# Design review: a nanobody against a YqaI-like protein

The starting design was a 123-residue nanobody (VHH) directed at a YqaI-like protein from Bacillaceae. Every structure and outcome here was predicted by computation, and no binding was measured.

Target: MALEHPVIESIERTGFPVDLSEADHYGLDALGNEVFVGDDIYVFEEEFFLKETLLQETKETLQILGAEEMKA

Starting design: QVQLQESGGGLVQAGGSLRVSCAASGRTLSSYSVAWFRQAPGKEREFLAAMNSLGRTLYGDSVRGRFTISRDYAKNSVDLQLDGLRPEDTAVYYCAARRGPPIPVPSYLYSYWGQGTQVTVSS

Backbone model:
Amino acid sequence: MALEHPVIESIERTGFPVDLSEADHYGLDALGNEVFVGDDIYVFEEEFFLKETLLQETKETLQILGAEEMKA
Amino acid sequence: QVQLQESGGGLVQAGGSLRVSCAASGRTLSSYSVAWFRQAPGKEREFLAAMNSLGRTLYGDSVRGRFTISRDYAKNSVDLQLDGLRPEDTAVYYCAARRGPPIPVPSYLYSYWGQGTQVTVSS
Repeated sequence: MALEHPVIESIERTGFPVDLSEADHYGLDALGNEVFVGDDIYVFEEEFFLKETLLQETKETLQILGAEEMKA
Repeated sequence: QVQLQESGGGLVQAGGSLRVSCAASGRTLSSYSVAWFRQAPGKEREFLAAMNSLGRTLYGDSVRGRFTISRDYAKNSVDLQLDGLRPEDTAVYYCAARRGPPIPVPSYLYSYWGQGTQVTVSS
């Protein structure tokens, strides 16, 4: 069954799209990297780490120590 | 464990300055990330600025360039210098702390809170 999508209201092109990346900082991770809501992070104890900046060995170590991966 | 008490709030005219202070007892703040938030009636609590245990800082966009966070190790306090105050800066200012280097922006990630100090900016 093909659903009729609601008409997407035309986005007025005023030079600024609605940019959700401006919405919310999540903060600075334990290493000082800026993290935004929705970024992939590892959480270990009360620390969090931006995943994309980590060396593979660091990711493996965090996983061995029981860190959890989640969205910020 | 750590107890936080804000001071330095008050009434000031627009364009003026205040210094709010977050003093701690029970533990030194040297191993904590300490943040300042504010909340006006009917609004969500807003992140203003923080300094982590390594001395890194983060400022909210609304206050960048006007507010300055600093740490006084001798007084075991974290202070926020409020310059260029505007009526929309009127709020209760809260100090919060959590262990370690991370500086989260969401307030629910902070473990310790002071009771707040009122800042009122008149036009």

Numbering is sequential along each chain and follows no antibody scheme.

The binder sat mainly on its CDR3, which ran alongside a target strand. Its I103 and V105 formed backbone-to-backbone hydrogen bonds with target L28 and Y26. Binder P101 lay against target A30, P102 against D29, A30, E47 and F48, P104 against F48, and both P106 and L109 against Y26. Binder R98 hydrogen-bonded to the backbone of target E46. From CDR2, R56 met target G32, and L58 met G27 and L28.

Each design was compared with the incumbent, the best design up to that point.

## 1. Position 99

The mutation examined was R to Y at position 99. It diminished predicted binding. Binder R99 had only grazed target E46, yet with tyrosine the model found no reliable pose. Losing a positive charge beside a glutamate while adding a rigid ring may have mattered, but so faint a contact explains little.

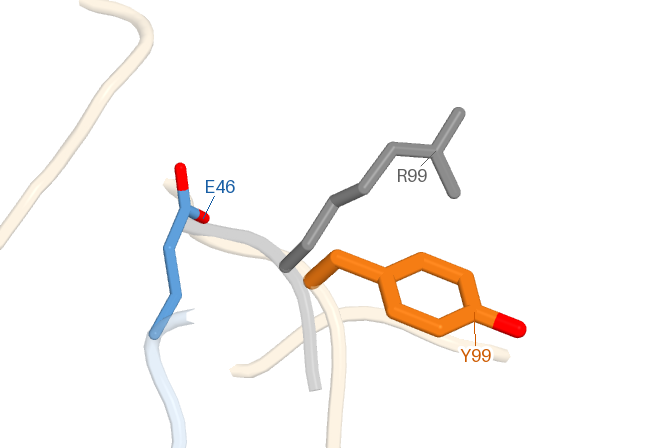
R to Y at position 99 near target E46, with the old side chain gray, the new one orange and the target blue. Here and below, any dashes link polar atoms that lie close in one sampled model; only those that persist from model to model count as bonds in the text.

## 2. Positions 31 and 33

With S to E at position 31 and S to T at position 33, the binder's predicted hold loosened. Neither CDR1 serine had touched the target consistently, so contacts do not explain why the pose became uncertain.

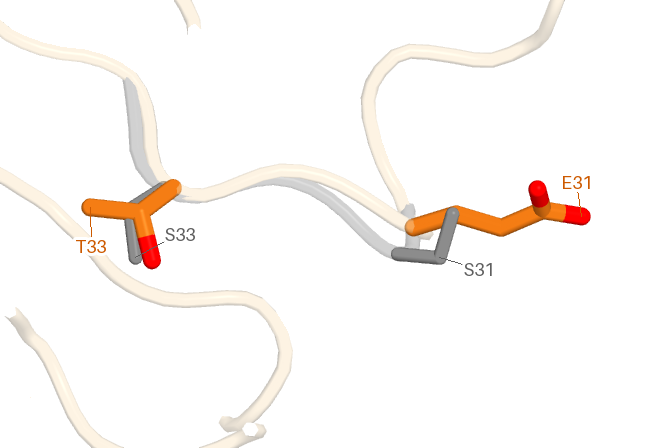
S to E at position 31 and S to T at position 33, overlaid on the earlier pose, with no target residue close enough to draw.

## 3. Position 106

Once the binder acquired P to M at position 106, the complex was predicted to be less stable. The proline had rested on target Y26, and the variant had no dependable placement. Proline's ring may both suit that aromatic surface and restrain the loop, a combination flexible methionine lacks.

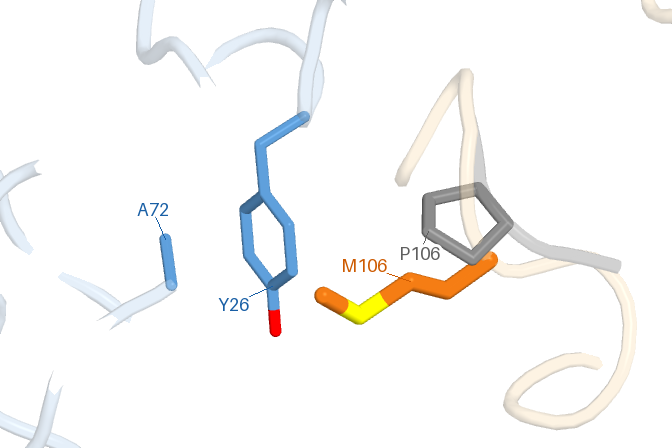
P to M at position 106, overlaid on the earlier pose, with target Y26 and A72.

## 4. Position 105

Introduced into the incumbent, V to K at position 105 produced a loss in predicted binding. Valine had contacted target H25 and Y26 and paired with the Y26 backbone. Lysine could in principle keep that pairing, so the uncertain pose that resulted may reflect a poorly suited side chain.

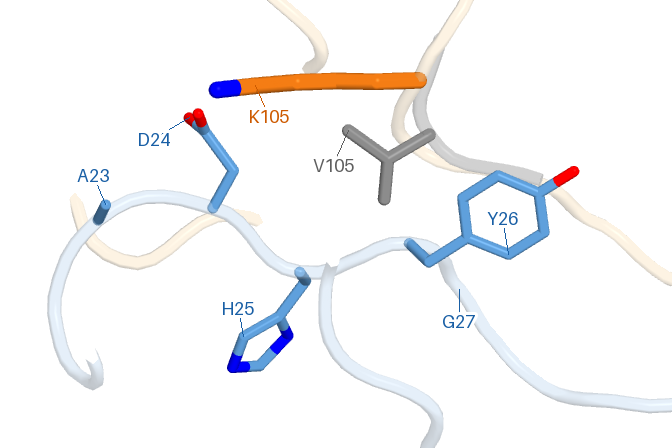
V to K at position 105, overlaid on the earlier pose, with target A23 through G27.

## 5. Positions 98, 101 and 104

The binder with R to K at position 98, P to I at position 101 and P to K at position 104 underperformed the incumbent in the prediction. No convincing pose remained. The original residues had engaged the target's E46 backbone, A30 and F48, respectively, and any of the three replacements could have been responsible.

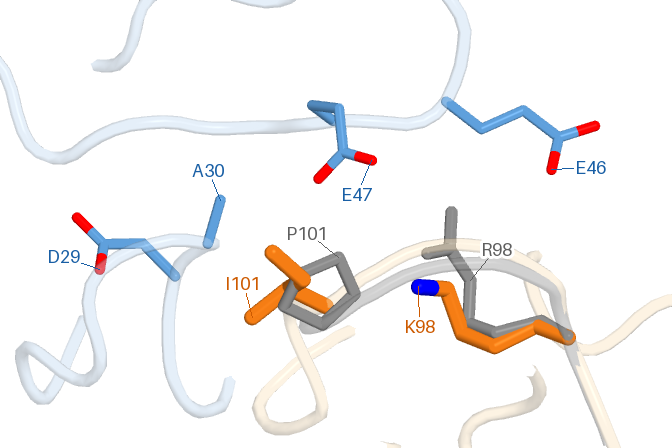
P to I at position 101 and R to K at position 98, overlaid on the earlier pose, with target D29, A30, E46 and E47.

## 6. Positions 34 and 102

Against the incumbent, V to T at position 34 and P to A at position 102 were predicted to make a far better binder. Both were carried forward. Binder A102 kept proline's contacts with target D29 and F48, gave up packing against A30 and E47, and hydrogen-bonded to E47 through its own backbone.

Proline lacks a backbone NH, so alanine plausibly supplied a donor for the glutamate. Position 34 had no consistent target contact before or after, although an indirect contribution could not be excluded.

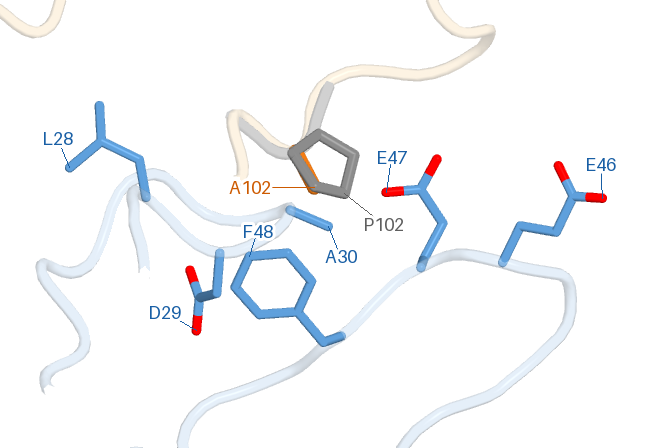
P to A at position 102, with target L28, D29, A30, E46, E47 and F48.

## 7. Positions 58, 103 and 109

This design combined L to Q at position 58, I to W at position 103 and L to Q at position 109. Predicted binding was greatly diminished, and the pose became unreliable. Binder L58 and I103 had both packed against target L28, while L109 only brushed Y26. Polar glutamine and bulky tryptophan may have spoiled the nonpolar fit around target L28.

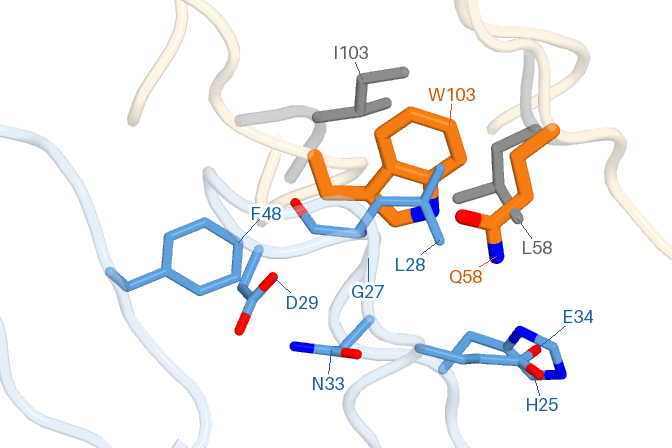
I to W at position 103 and L to Q at position 58, overlaid on the earlier pose, with target residues including G27, L28 and F48.

## 8. Positions 103 and 109

With I to N at position 103 and L to K at position 109, the modelled hold loosened sharply. The binder could no longer be placed reliably. Asparagine is a poor nonpolar partner for target L28 and favors strands less than isoleucine does. That made it the likelier cause, given binder L109's marginal contact with target Y26, but neither mutation was isolated.

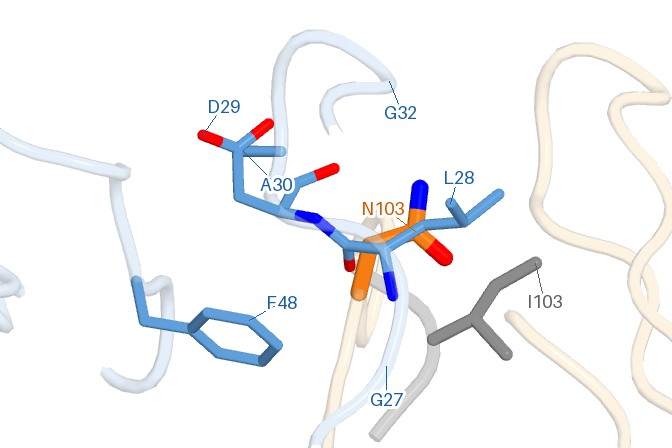
I to N at position 103, overlaid on the earlier pose, with target residues including L28, D29 and F48.

## 9. Positions 98, 102 and 106

After R to K at position 98, A to P at position 102 and P to T at position 106, the complex was predicted to be much less stable. No credible pose emerged. Restoring proline removed the NH that had presumably bonded to target E47. The other mutations altered residues contacting target E46 and Y26, so the reversal was not a clean test.

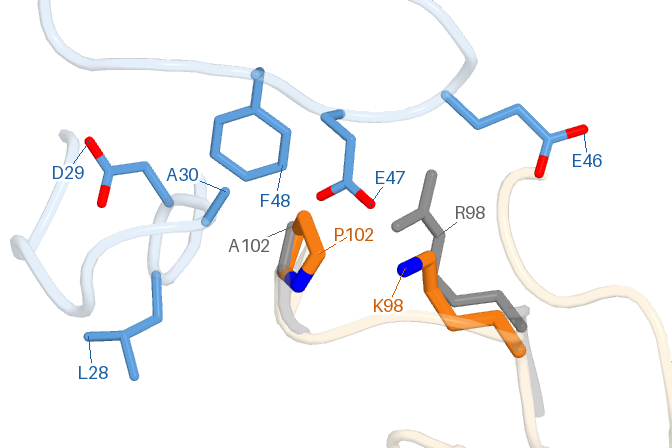
A to P at position 102 and R to K at position 98, with target residues including D29, E46, E47 and F48.

## 10. Positions 58 and 103

Introduced together, L to H at position 58 and I to V at position 103 produced a large loss in predicted binding. The pose was again uncertain. Both original side chains had covered target L28, and a more polar ring beside a shorter branch may have covered it less well.

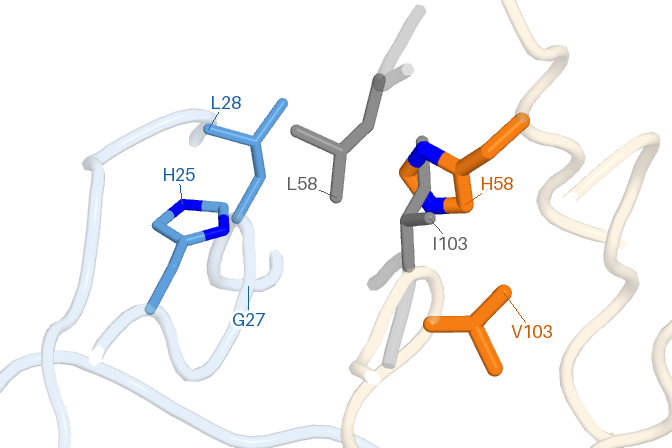
I to V at position 103 and L to H at position 58, with target H25, G27 and L28.

## 11. Positions 58, 98 and 100

The binder with L to I at position 58, R to K at position 98 and G to V at position 100 was predicted to fall far short of the incumbent. It had no trustworthy pose. Isoleucine changed the shape facing target G27 and L28, and lysine offered fewer donors for the E46 backbone. Binder G100 had scarcely met target E47, but may have allowed a turn that valine resists. These effects could not be separated.

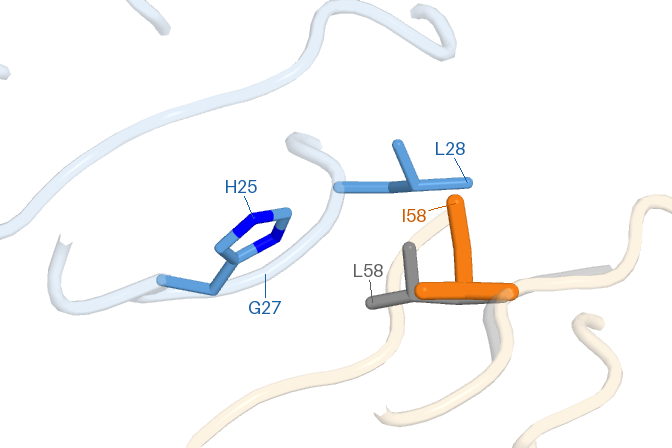
L to I at position 58, overlaid on the earlier pose, with target H25, G27 and L28.

## 12. Position 101

Against the incumbent, P to S at position 101 gave a better predicted binder, and it was retained. Proline had packed against target A30 and E47. Serine instead made a backbone hydrogen bond to E47, and binder R99 settled against target E46. This single mutation supported the inference that target E47 favors free backbone NH groups in this stretch.

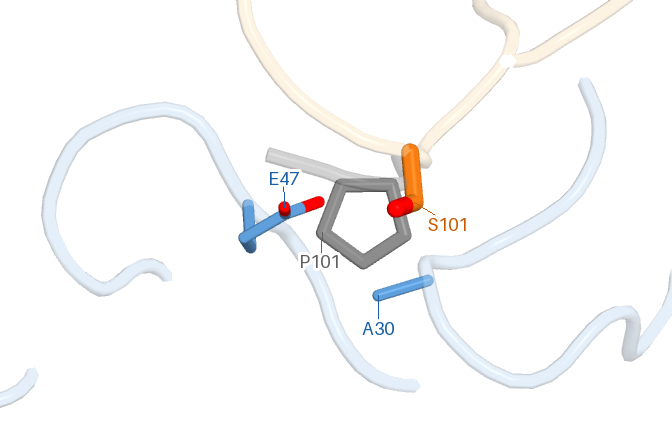
P to S at position 101, with target A30 and E47.

## 13. Positions 56, 101 and 104

The mutations examined were R to I at position 56, S to H at position 101 and P to W at position 104. They greatly diminished predicted binding and left the pose unresolved. Binder R56 had contacted target G32 and hydrogen-bonded to the L31 backbone, which an isoleucine side chain cannot do. Tryptophan may have crowded target F48, where proline had fitted. Histidine could in principle have kept serine's backbone bond to target E47.

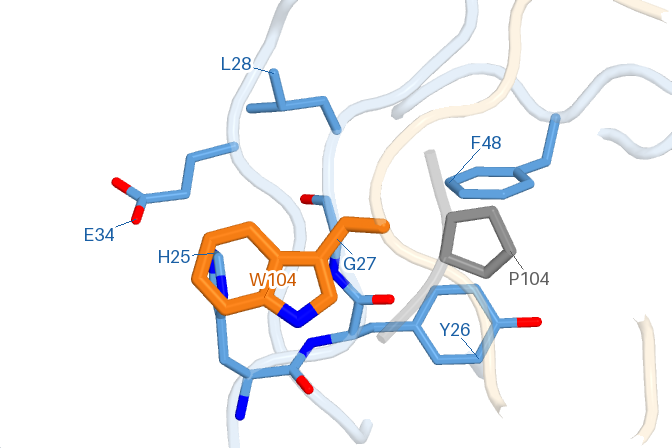
P to W at position 104, overlaid on the earlier pose, with target residues including Y26, L28 and F48.

## 14. Positions 58 and 101

With L to A at position 58 and S to E at position 101, the predicted hold loosened. The pose shifted, although binder E101 kept the backbone bond to target E47. Binder A58 retained target L28 but exchanged H25 and G27 for L20. Binder F47, R56 and Y59 gained contacts with target L20, L28 and P17, respectively. These evidently did not compensate, perhaps because alanine covered less of the strand or glutamate repelled the target's acidic residues.

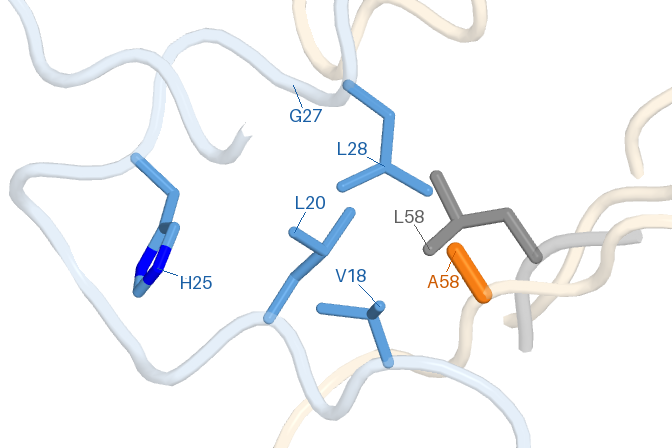
L to A at position 58, with target V18, L20, H25, G27 and L28.

## 15. Positions 56, 100 and 103

Once the binder acquired R to F at position 56, G to R at position 100 and I to V at position 103, the modelled complex was far less stable. Binder F56 lay against target L31 and G32 without arginine's hydrogen bond. Binder R100 reached target E46 and E47 and bonded to the E45 backbone, while V103 preserved both pairing and packing with target L28.

Binder L58 and S101 gained target E34 and A30, but R99 lost target E46, and P106 and L109 both left Y26. The new contacts may have come at the expense of seating the far end of CDR3.

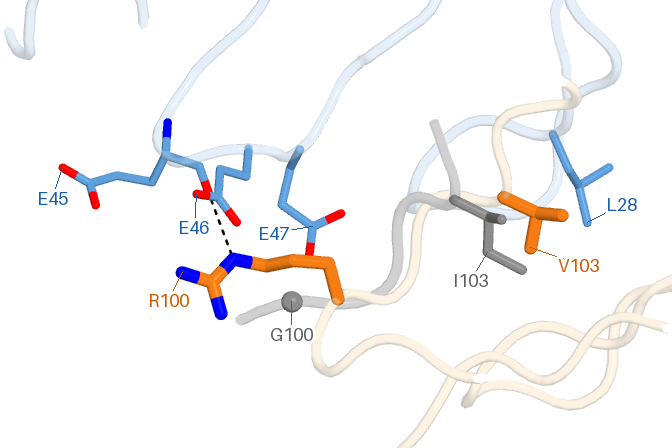
I to V at position 103 and G to R at position 100, with target L28, E45, E46 and E47.

## 16. Positions 33, 99 and 101

Introduced into the incumbent, S to T at position 33, R to T at position 99 and S to L at position 101 produced a gain in predicted binding. All three were carried forward. Binder L101 kept the backbone bond to target E47 and added packing against A30, plausibly combining the advantages of serine and proline, although it was not tested alone.

Binder T99 only skimmed target E46, where arginine had packed, and position 33 still had no consistent contact. Binder R56 traded its bond to the target's L31 backbone for contact with L28.

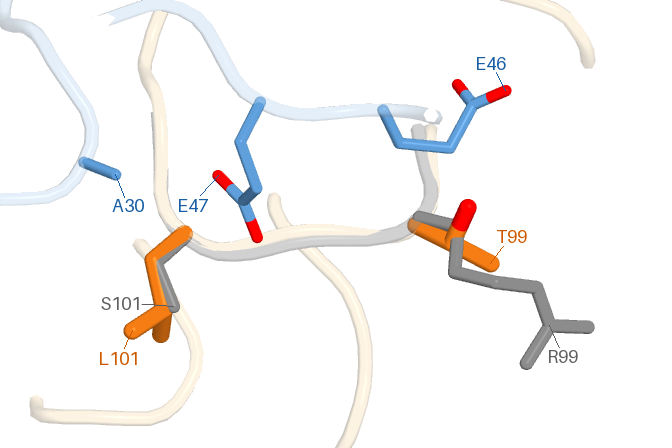
S to L at position 101 and R to T at position 99, with target A30, E46 and E47.

## 17. Positions 31, 99 and 105

The binder with S to E at position 31, T to S at position 99 and V to E at position 105 roughly matched the incumbent in predicted binding. The incumbent stayed. Binder position 31 remained without a consistent contact, and S99 rested against target E46. Binder E105 kept valine's contacts with target H25 and Y26, including the backbone pairing. This position therefore did not seem to require a nonpolar residue, although lysine had fared worse in the starting background.

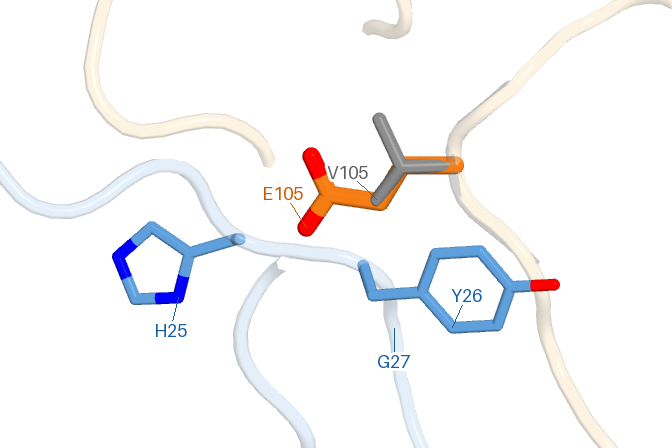
V to E at position 105, with target H25, Y26 and G27.

## What the target favors

Design 16 was the best overall, with a confidently modelled interface and far better predicted binding than the start. It carried the mutations from designs 6 and 16, with leucine superseding design 12's serine.

Final design: QVQLQESGGGLVQAGGSLRVSCAASGRTLSSYTTAWFRQAPGKEREFLAAMNSLGRTLYGDSVRGRFTISRDYAKNSVDLQLDGLRPEDTAVYYCAARTGLAIPVPSYLYSYWGQGTQVTVSS

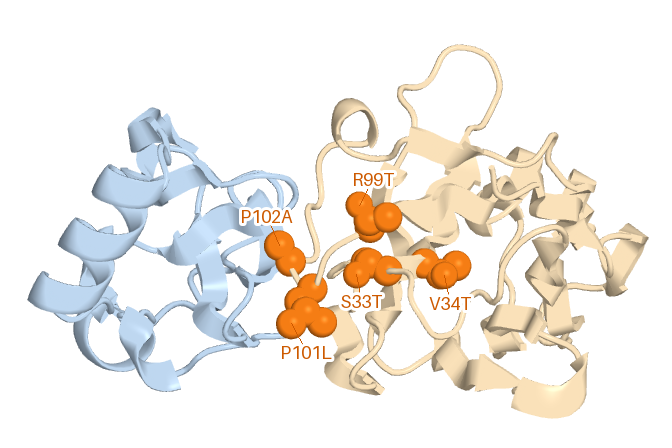
The final complex, with the target pale blue, the binder pale orange and side chains that differ from the start as orange spheres.

The predictions favor a CDR3 that pairs with the target strand, through binder position 103 to target L28 and position 105 to Y26. Isoleucine at 103 and leucine at 58 gave nonpolar cover to target L28, and every design replacing either fared worse, though always with other mutations present. Position 105 accepted valine or glutamate.

At binder positions 101 and 102, the predictions favor backbones free to hydrogen-bond to target E47, with leucine reaching A30 and alanine fitting against D29 and F48. They also favor keeping the binder's P104 against target F48, P106 and L109 against Y26, and R56 against L28 and G32. Binder R98 ended with both a salt bridge to target E46 and a hydrogen bond to its backbone. Lysine there appeared only in poorer designs, but never alone.

The clearest things to avoid in the binder, on these predictions, are proline at 101 and probably 102, tyrosine at 99, lysine at 105 and methionine at 106. New contacts are not expected to help if they come with the loss of the loop's seat on target Y26.